The target is a metal-dependent transcriptional regulator from Gordonia.

Target sequence: MTATTPVGADPLAAVSPTMSAFLRTIYNLHEDHVPVRRARIRERLNLSGPTVTQAVARMLDAGLVEDRHGQYLAFTDQGLRVAVVAVRRHRLAERMLTDLLSIPAQHAHAEAMRWGQMIGEETERAIVASLDDPTHSPWGNPIPGLELIGGPESVFVEPDLLYQLGPPGSTVTALVRSISEDTQDDPEIADALVGAGIVPGAQLKITVGEAAFELRGLGRYDLPVKSAHMVRVDVLE

Starting minibinder: DDEELLEELIKLYAELKELLDKYESGEADSEEEMEEIEEEFREKFLEFVEVFAELKNRSYGFANKNKLLYKRFQEIRDEDN

Modelled complex:
């Protein structure tokens, strides 16, 4: 799709911080392979049903999302472009906070939500220039759209998902690839994972249980089966 | 010279925090005032990143200096609590 925005216009200039949060959440649901339903958005943002309904209506009217057969929402081309910029700024802000300011990753996520809404493209380029090839967030999630500001193209490789590891009793060795955004929104869970050494690049021994995955890094964390999306891995075997 | 860069970073961080707090509080009375806060924040944030990069590139003991900055930044964040 050819952009209709004037040259040099900030894609987020016409989008409120609240709308930006909705767009990021929809993007994150796609990353988690969760169909984008209003209930999932409500849960992730901890908002009332009427609030989500109103925001979705505004996104539909603005041409940012479309309804797919009454089953889920999908980005339009324009909606995805705006969402990519919002997610990119958030993840670049996270990298700035962790890499330049040495703020621990579990604290940087909340700060990046504040700082990311205030930065523009020139600052993004400065962050990219100041870091050696920043391609992933501190939580291992790819930074999208870097090629649009002179950075490297994103390369997607499918992770191994916890619910695919086999029946209860199965044990695998794996590397942590990434931690989902909704996990980062829960400071108690984020602190517990970091405390157990369950961070991107760490090696884990994973035991599949009937109700939970036993994740063993430096310490142990039992991840409920319903939360399998929170940790993505690469099985080493 | 490194000490001057460290002091400048601490000052810029405090100013950025103040601008962000002002933006979030709603103290601005107009769209024009909000735009002025956003522009000032972006200018100072860019300056902060550039000064930080200069310190990183010049400093032989950057890791220790970075820990001192983190501690000072945390103190600035906590002063309002």
């Amino acid at each position: 799709m050819t952009a209709t925005t004037p040259v040099g216009a900030d894609p987020l200039a016409a989008v409120s911080p609240t709308m930006s949060a909705f767009l990021r959440t929809i993007y994150n649901l796609h990353e988690d392979h969760v169909p984008v339903r209003r209930a999932r958005i409500r849960e992730r943002l901890n908002l009332s049903g009427p609030t989500v309904t109103q925001a979705v209506a505004r996104m539909l009217d603005a041409g940012l999302v479309e309804d797919r057969h009454g089953q889920y929402l999908a980005f339009t081309d324009q909606g995805l472009r705006v969402a990519v910029v919002a997610v990119r700024r958030h993840r670049l802000a996270e990298r700035m906070l962790t890499d330049l300011l040495s703020i621990p990753a579990q604290h940087a996520h909340a700060e990046a939500m504040r700082w990311g809404q205030m930065i523009g493209e020139e600052t993004e380029r400065a962050i990219v220039a100041s870091l050696d090839d920043p391609t992933h967030s501190p939580w291992g999630n790819p930074i999208p759209g870097l090629e649009l500001i002179g950075g490297p193209e994103s390369v997607f490789v499918e992770p191994d998902l916890l619910y695919q590891l086999g029946p209860p009793g199965s044990t695998v060795t794996a590397l942590v690839r990434s931690i989902s955004e909704d996990t980062q929104d829960d400071p108690e869970i984020a602190d517990a994972l970091v405390g157990a050494g369950i961070v991107p690049g760490a090696q884990l021994k994973i035991t599949v249980g009937e109700a939970a995955f036993e994740l063993r890094g430096l310490g142990r964390y039992d991840l409920p089966v319903k939360s399998a999306h929170m940790v993505r891995v690469d099985v080493l075997e | 010279d490194d000490e001057e860069l460290l002091e400048e970073l601490i000052k810029l961080y405090a100013e950025l925090k103040e601008l962000l707090d002002k933006y979030e509080s709603g103290e601005a009375d107009s769209e024009e005032e909000m735009e002025e806060i956003e522009e000032e924040f972006r200018e100072k944030f860019l300056e902060f990143v550039e000064v930080f990069a200069e310190l990183k590139n010049r400093s032989y003991g950057f890791a220790n200096k970075n820990k001192l900055l983190y501690k000072r930044f945390q103190e600035i964040r906590d002063e309002d609590n």

Every structure and binding outcome here is computed, and none is measured.

In simulations of the complex, the binder variant with L20→F, E38→M and F45→W is predicted to bind less favorably than the starting design. Originally, L20 rests on the target's R114, E38 on its M118, and F45 among its M96, W115, I119 and T123. The variant cannot be placed reliably, so crowding by the larger rings is only a guess.

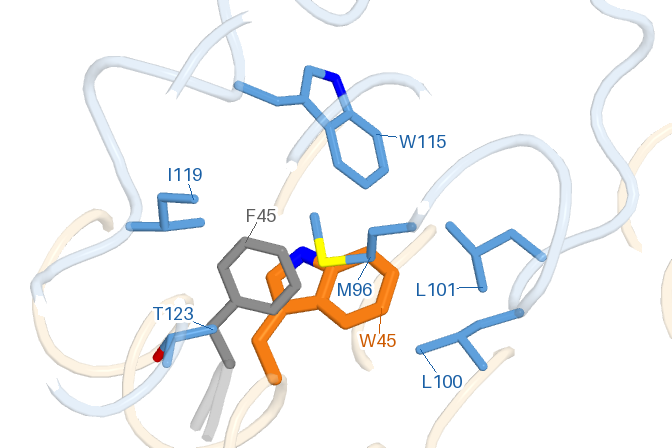
F45→W near the target's M96, W115, I119 and T123, with the old side chain gray, the new one orange and target residues blue. Here and below, any dashes link polar atoms that lie close in one sampled model; the text follows the consensus of the predictions, so the two can differ.

Computed for R42→N with A53→M: tighter binding, making this the current lead. In the binder's second helix, R42 lies against the target's I119, whereas the short amide of N42 hydrogen-bonds to T123 and the backbone of M118 and G120. M53 settles onto the target's S130, which alanine hardly reaches. Either replacement could explain the gain.

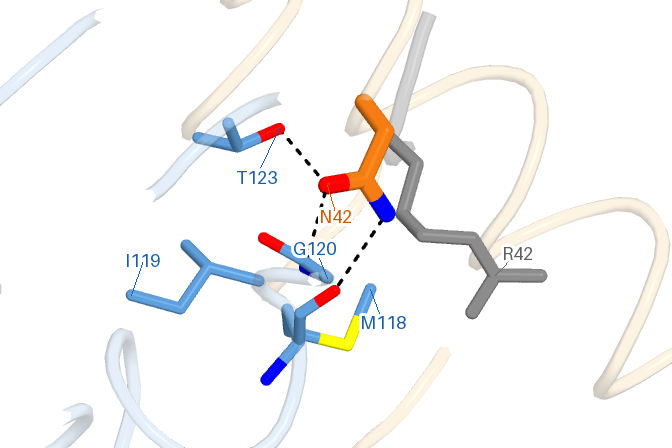
R42→N beside the target's M118, I119, G120 and T123.

The predicted verdict on N42→Q with L46→F is sharply reduced binding. Glutamine keeps the amide but is one carbon longer, and the hydrogen bonds disappear. F46 retains leucine's contact with the target's E122 and adds A126, so the lost bonds seem the likelier cause.

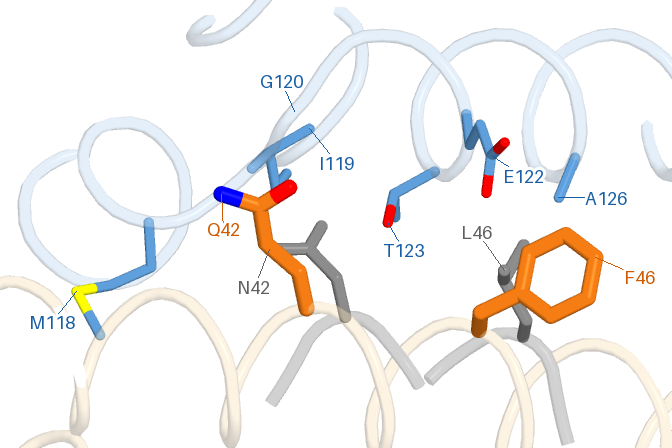
N42→Q and L46→F with the target's M118, G120, E122, T123 and A126.

Modelled with the target, the variant carrying L20→M, E24→K and L46→N binds far less favorably than the current lead. M20 keeps leucine's partners, but K24, also in the first helix, turns a salt bridge with the target's R114 into a meeting of positive charges. N46 only grazes the target's E122. Repulsion and lost packing may both contribute.

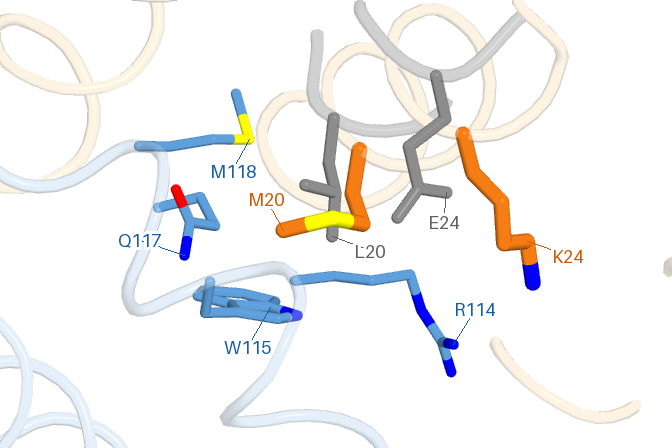
L20→M and E24→K near the target's R114, W115 and M118.

Computed for L19→I, L20→Q and R77→H together: weaker binding. Position 19 has little contact either way. Polar Q20 gives up leucine's contact with the target's W115, and H77, in the third helix, no longer lies against the target's I103. These losses apparently outweigh a new salt bridge from the binder's K17 to the target's E111.

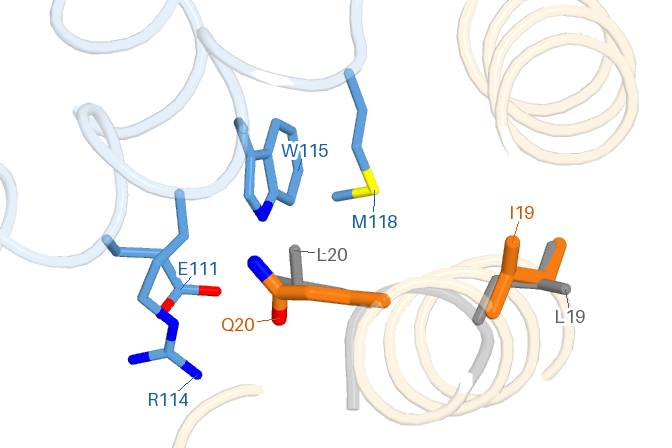
L20→Q and L19→I near the target's E111, R114, W115 and M118.

The modelled verdict on E24→V with L46→Y is reduced binding. Uncharged valine cannot keep the salt bridge to the target's R114, and Y46 sits on the target's A126 instead of E122. This again suggests that the bridge matters, though position 46 has changed each time it was broken.

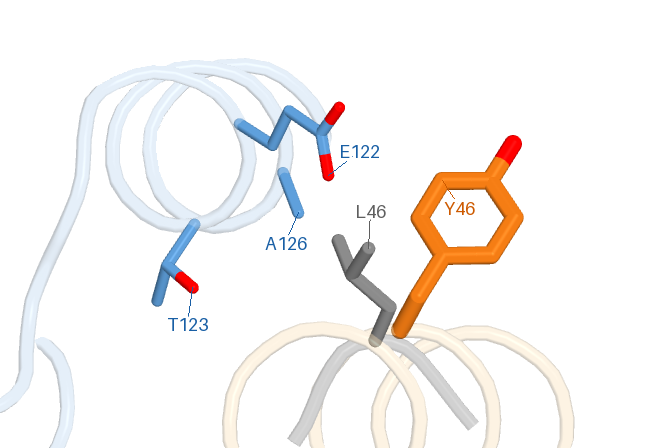
L46→Y beside the target's E122, T123 and A126.

In simulations, the variant with I10→V and N66→K is predicted to bind more favorably and becomes the current lead. Position 10 makes no lasting target contact. In the third helix, N66 skims the target's L100 and S102, while K66 skims D99 and S102. A positive charge near that aspartate may help, but such faint contacts do not explain the gain.

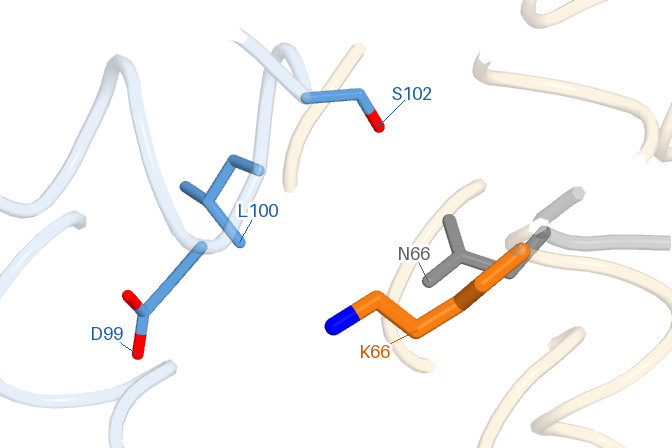
N66→K near the target's D99, L100 and S102.

Computed for E38→D, F41→T and F45→E: much weaker binding, with no trustworthy model of the complex. In the current lead, E38 touches the target's M118, F41 covers its W115 and M118, and F45 meets its M96, L100, T123 and I127. Putting a small polar group and a charge against this largely hydrophobic surface is probably costly.

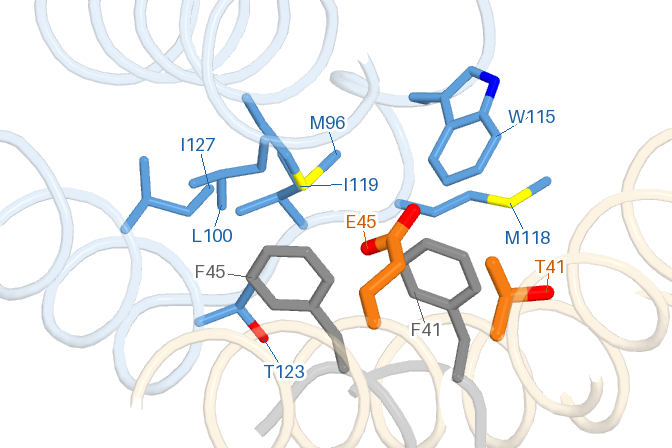
F45→E and F41→T with the target's M96, L100, W115, M118 and I127.

The verdict on E38→Q, F41→N and F48→M is greatly reduced predicted binding. Q38 still touches the target's M118, but N41 loses the ring's contact with W115, and M48 shifts from the target's L100 and L101 to M96 and L101. The binder's N42 also loses its bond to the M118 backbone. Removing aromatic cover is a plausible cause, though neither ring is tested alone.

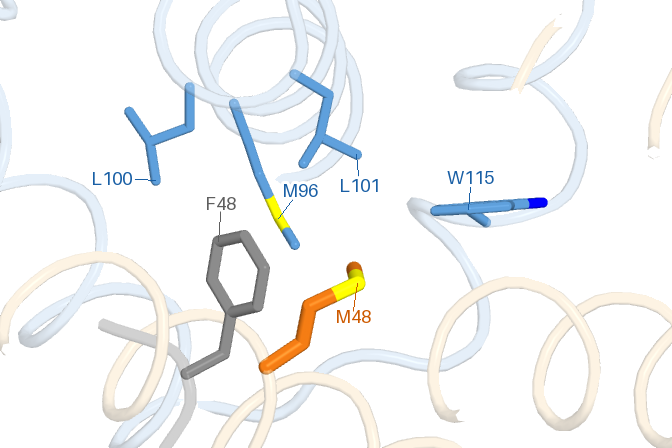
F48→M among the target's M96, L100, L101 and W115.

In the modelled complex, the variant with E7→D and Y70→K binds about as favorably as the current lead, which stays. Position 7 has no persistent contact, and K70 leans on the target's S102 as tyrosine does, so a ring seems unnecessary there.

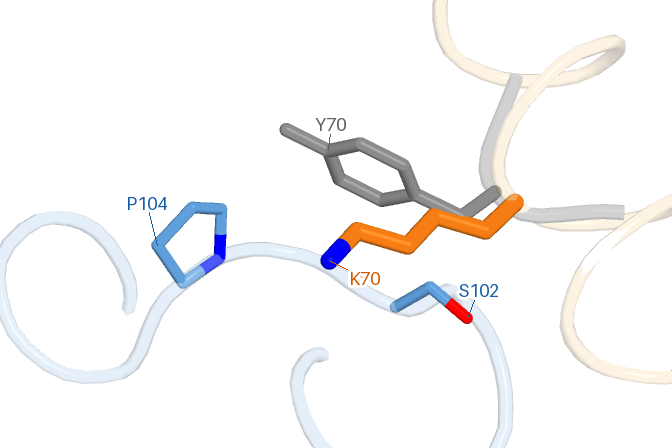
Y70→K near the target's S102 and P104.

Calculated for L20→I with V49→I: essentially unaltered binding, and neither is kept. I20 preserves the contacts with the target's R114, W115 and M118, while I49, like valine, rests on its A126. Both sites appear to tolerate a similar aliphatic side chain.

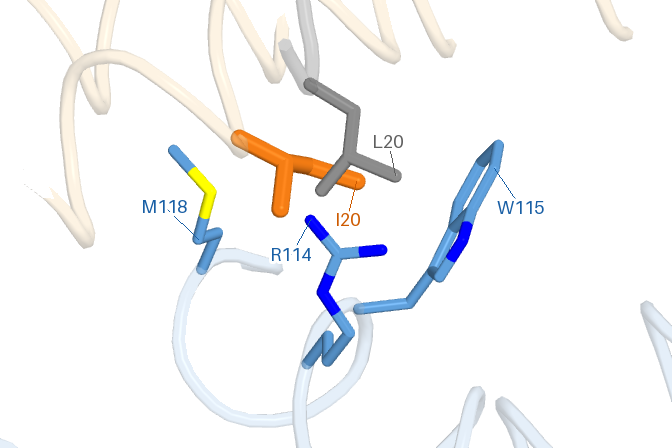
L20→I against the target's R114, W115 and M118.

The predicted verdict on V49→I with M53→Q is roughly unchanged binding, so the current lead stands. I49 now reaches the target's I127 as well as A126, and Q53 adds a hydrogen bond to the backbone of its S130. The binder's F45 and F48 both lose the target's L100, perhaps offsetting these additions.

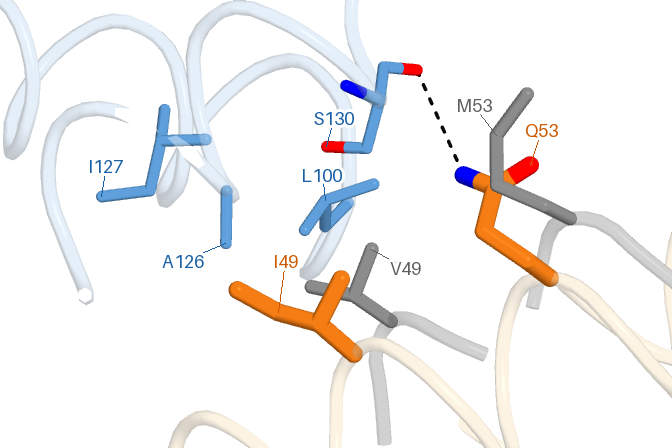
V49→I and M53→Q with the target's L100, A126, I127 and S130.

In simulations, the variant with V49→G and K56→P is predicted to bind far less favorably than the current lead. Glycine has no side chain to cover the target's A126, and proline removes the salt bridge from K56 to the target's D132. Both residues also tend to destabilize helices, which may compound the loss.

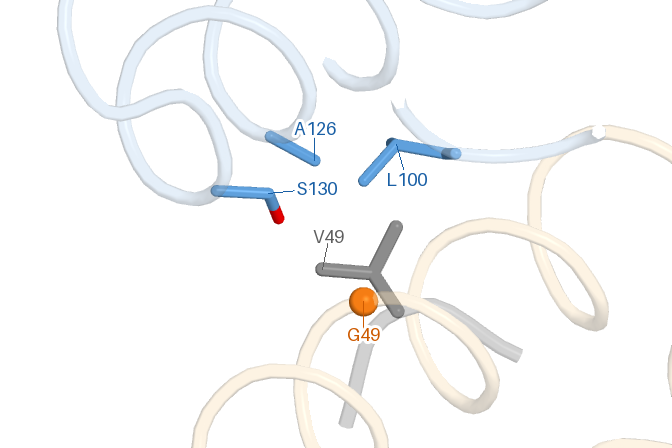
V49→G near the target's L100, A126 and S130.

Computed for F45→V, F52→Y and Y70→K: tighter binding, and all three pass into the current lead. V45 keeps the target's M96 and T123, trading L100 and I127 for W115. Y52 stays on the target's L100 and K70 on its S102. Meanwhile, the binder's F41 and N42 gain contact with I119, and F48 with M96, so the smaller valine may let its neighbors settle closer. Y70→K was in a neutral variant earlier, which points to position 45 or 52 without separating them.

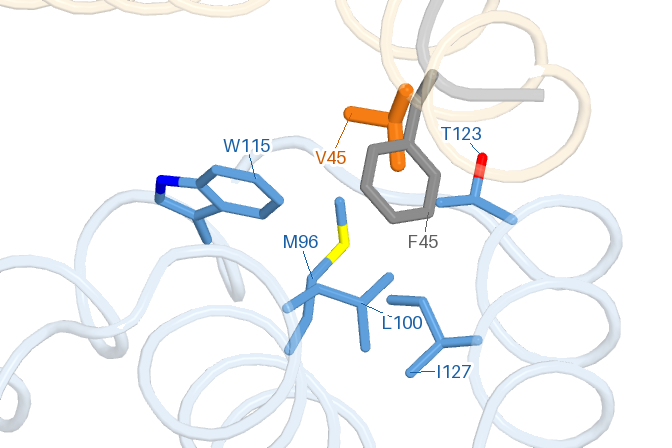
F45→V among the target's M96, L100, W115, T123 and I127.

The computed verdict on L20→I with G61→I is little change in binding, and neither is carried forward. L20 now touches the target's E111 and R114, whereas I20 touches R114 and W115, apparently an even trade. Position 61, in a binder loop, makes no sustained contact either way.

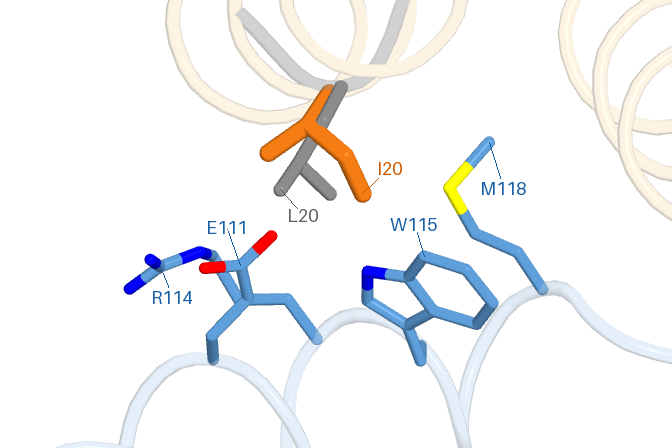
L20→I near the target's E111, R114, W115 and M118.

Modelled in the complex, the variant with M53→Y and F73→Y binds less favorably than the current lead. Y53 stays on the target's S130 and adds a hydrogen bond to its backbone, while Y73 remains against its L101. The contacts do not explain the decline, although a hydroxyl beside that leucine could be unwelcome.

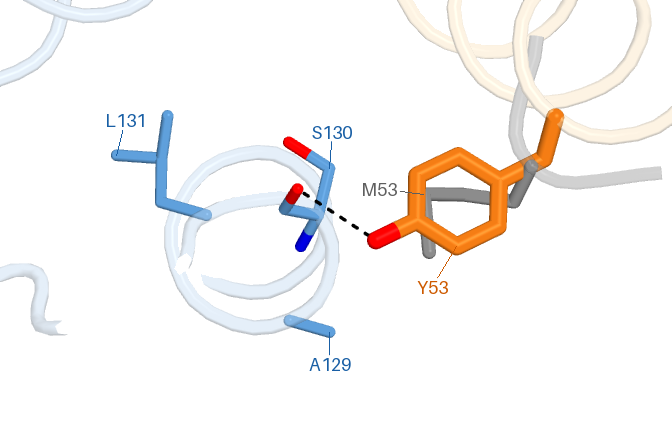
M53→Y beside the target's A129, S130 and L131.

The best design carries I10→V, R42→N, F45→V, F52→Y, A53→M, N66→K and Y70→K. It is predicted to bind far better than the starting design, with a confidently modelled interface.

Final sequence: DDEELLEELVKLYAELKELLDKYESGEADSEEEMEEIEEEFNEKVLEFVEVYMELKNRSYGFANKKKLLKKRFQEIRDEDN

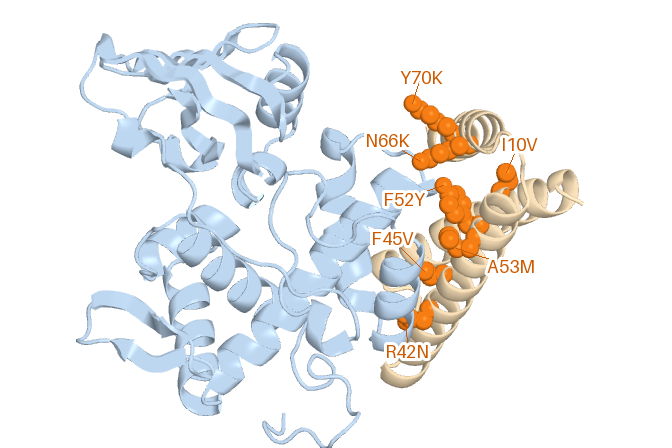
The whole final complex, with the target pale blue, the binder pale orange and the side chains that differ from the start as orange spheres.

The predictions favor a binder whose second helix covers the target's M96, L100, L101, W115, M118 and A126 with hydrophobic side chains. That means rings at binder positions 41, 48 and 52, valine at 45, and valine or isoleucine at 49. Beside them, asparagine at 42 bonds to the target's T123 and nearby backbone, leucine at 46 meets E122, and methionine or glutamine at 53 reaches S130.

Around this core, the predictions favor leucine or isoleucine at binder position 20, glutamate at 24 opposite the target's R114, and lysine at 56 opposite its D132. In the final model, the binder's K66 and R77 bond to the backbone of the target's D99 and L101, and F73 lies against L101.

The replacements to avoid, all judged in combination with others, are polar residues at 41, a charge or tryptophan at 45, a longer amide at 42, loss of the acid at 24, and glycine or proline in the contacting helix. An added hydrogen bond does not by itself guarantee better predicted binding.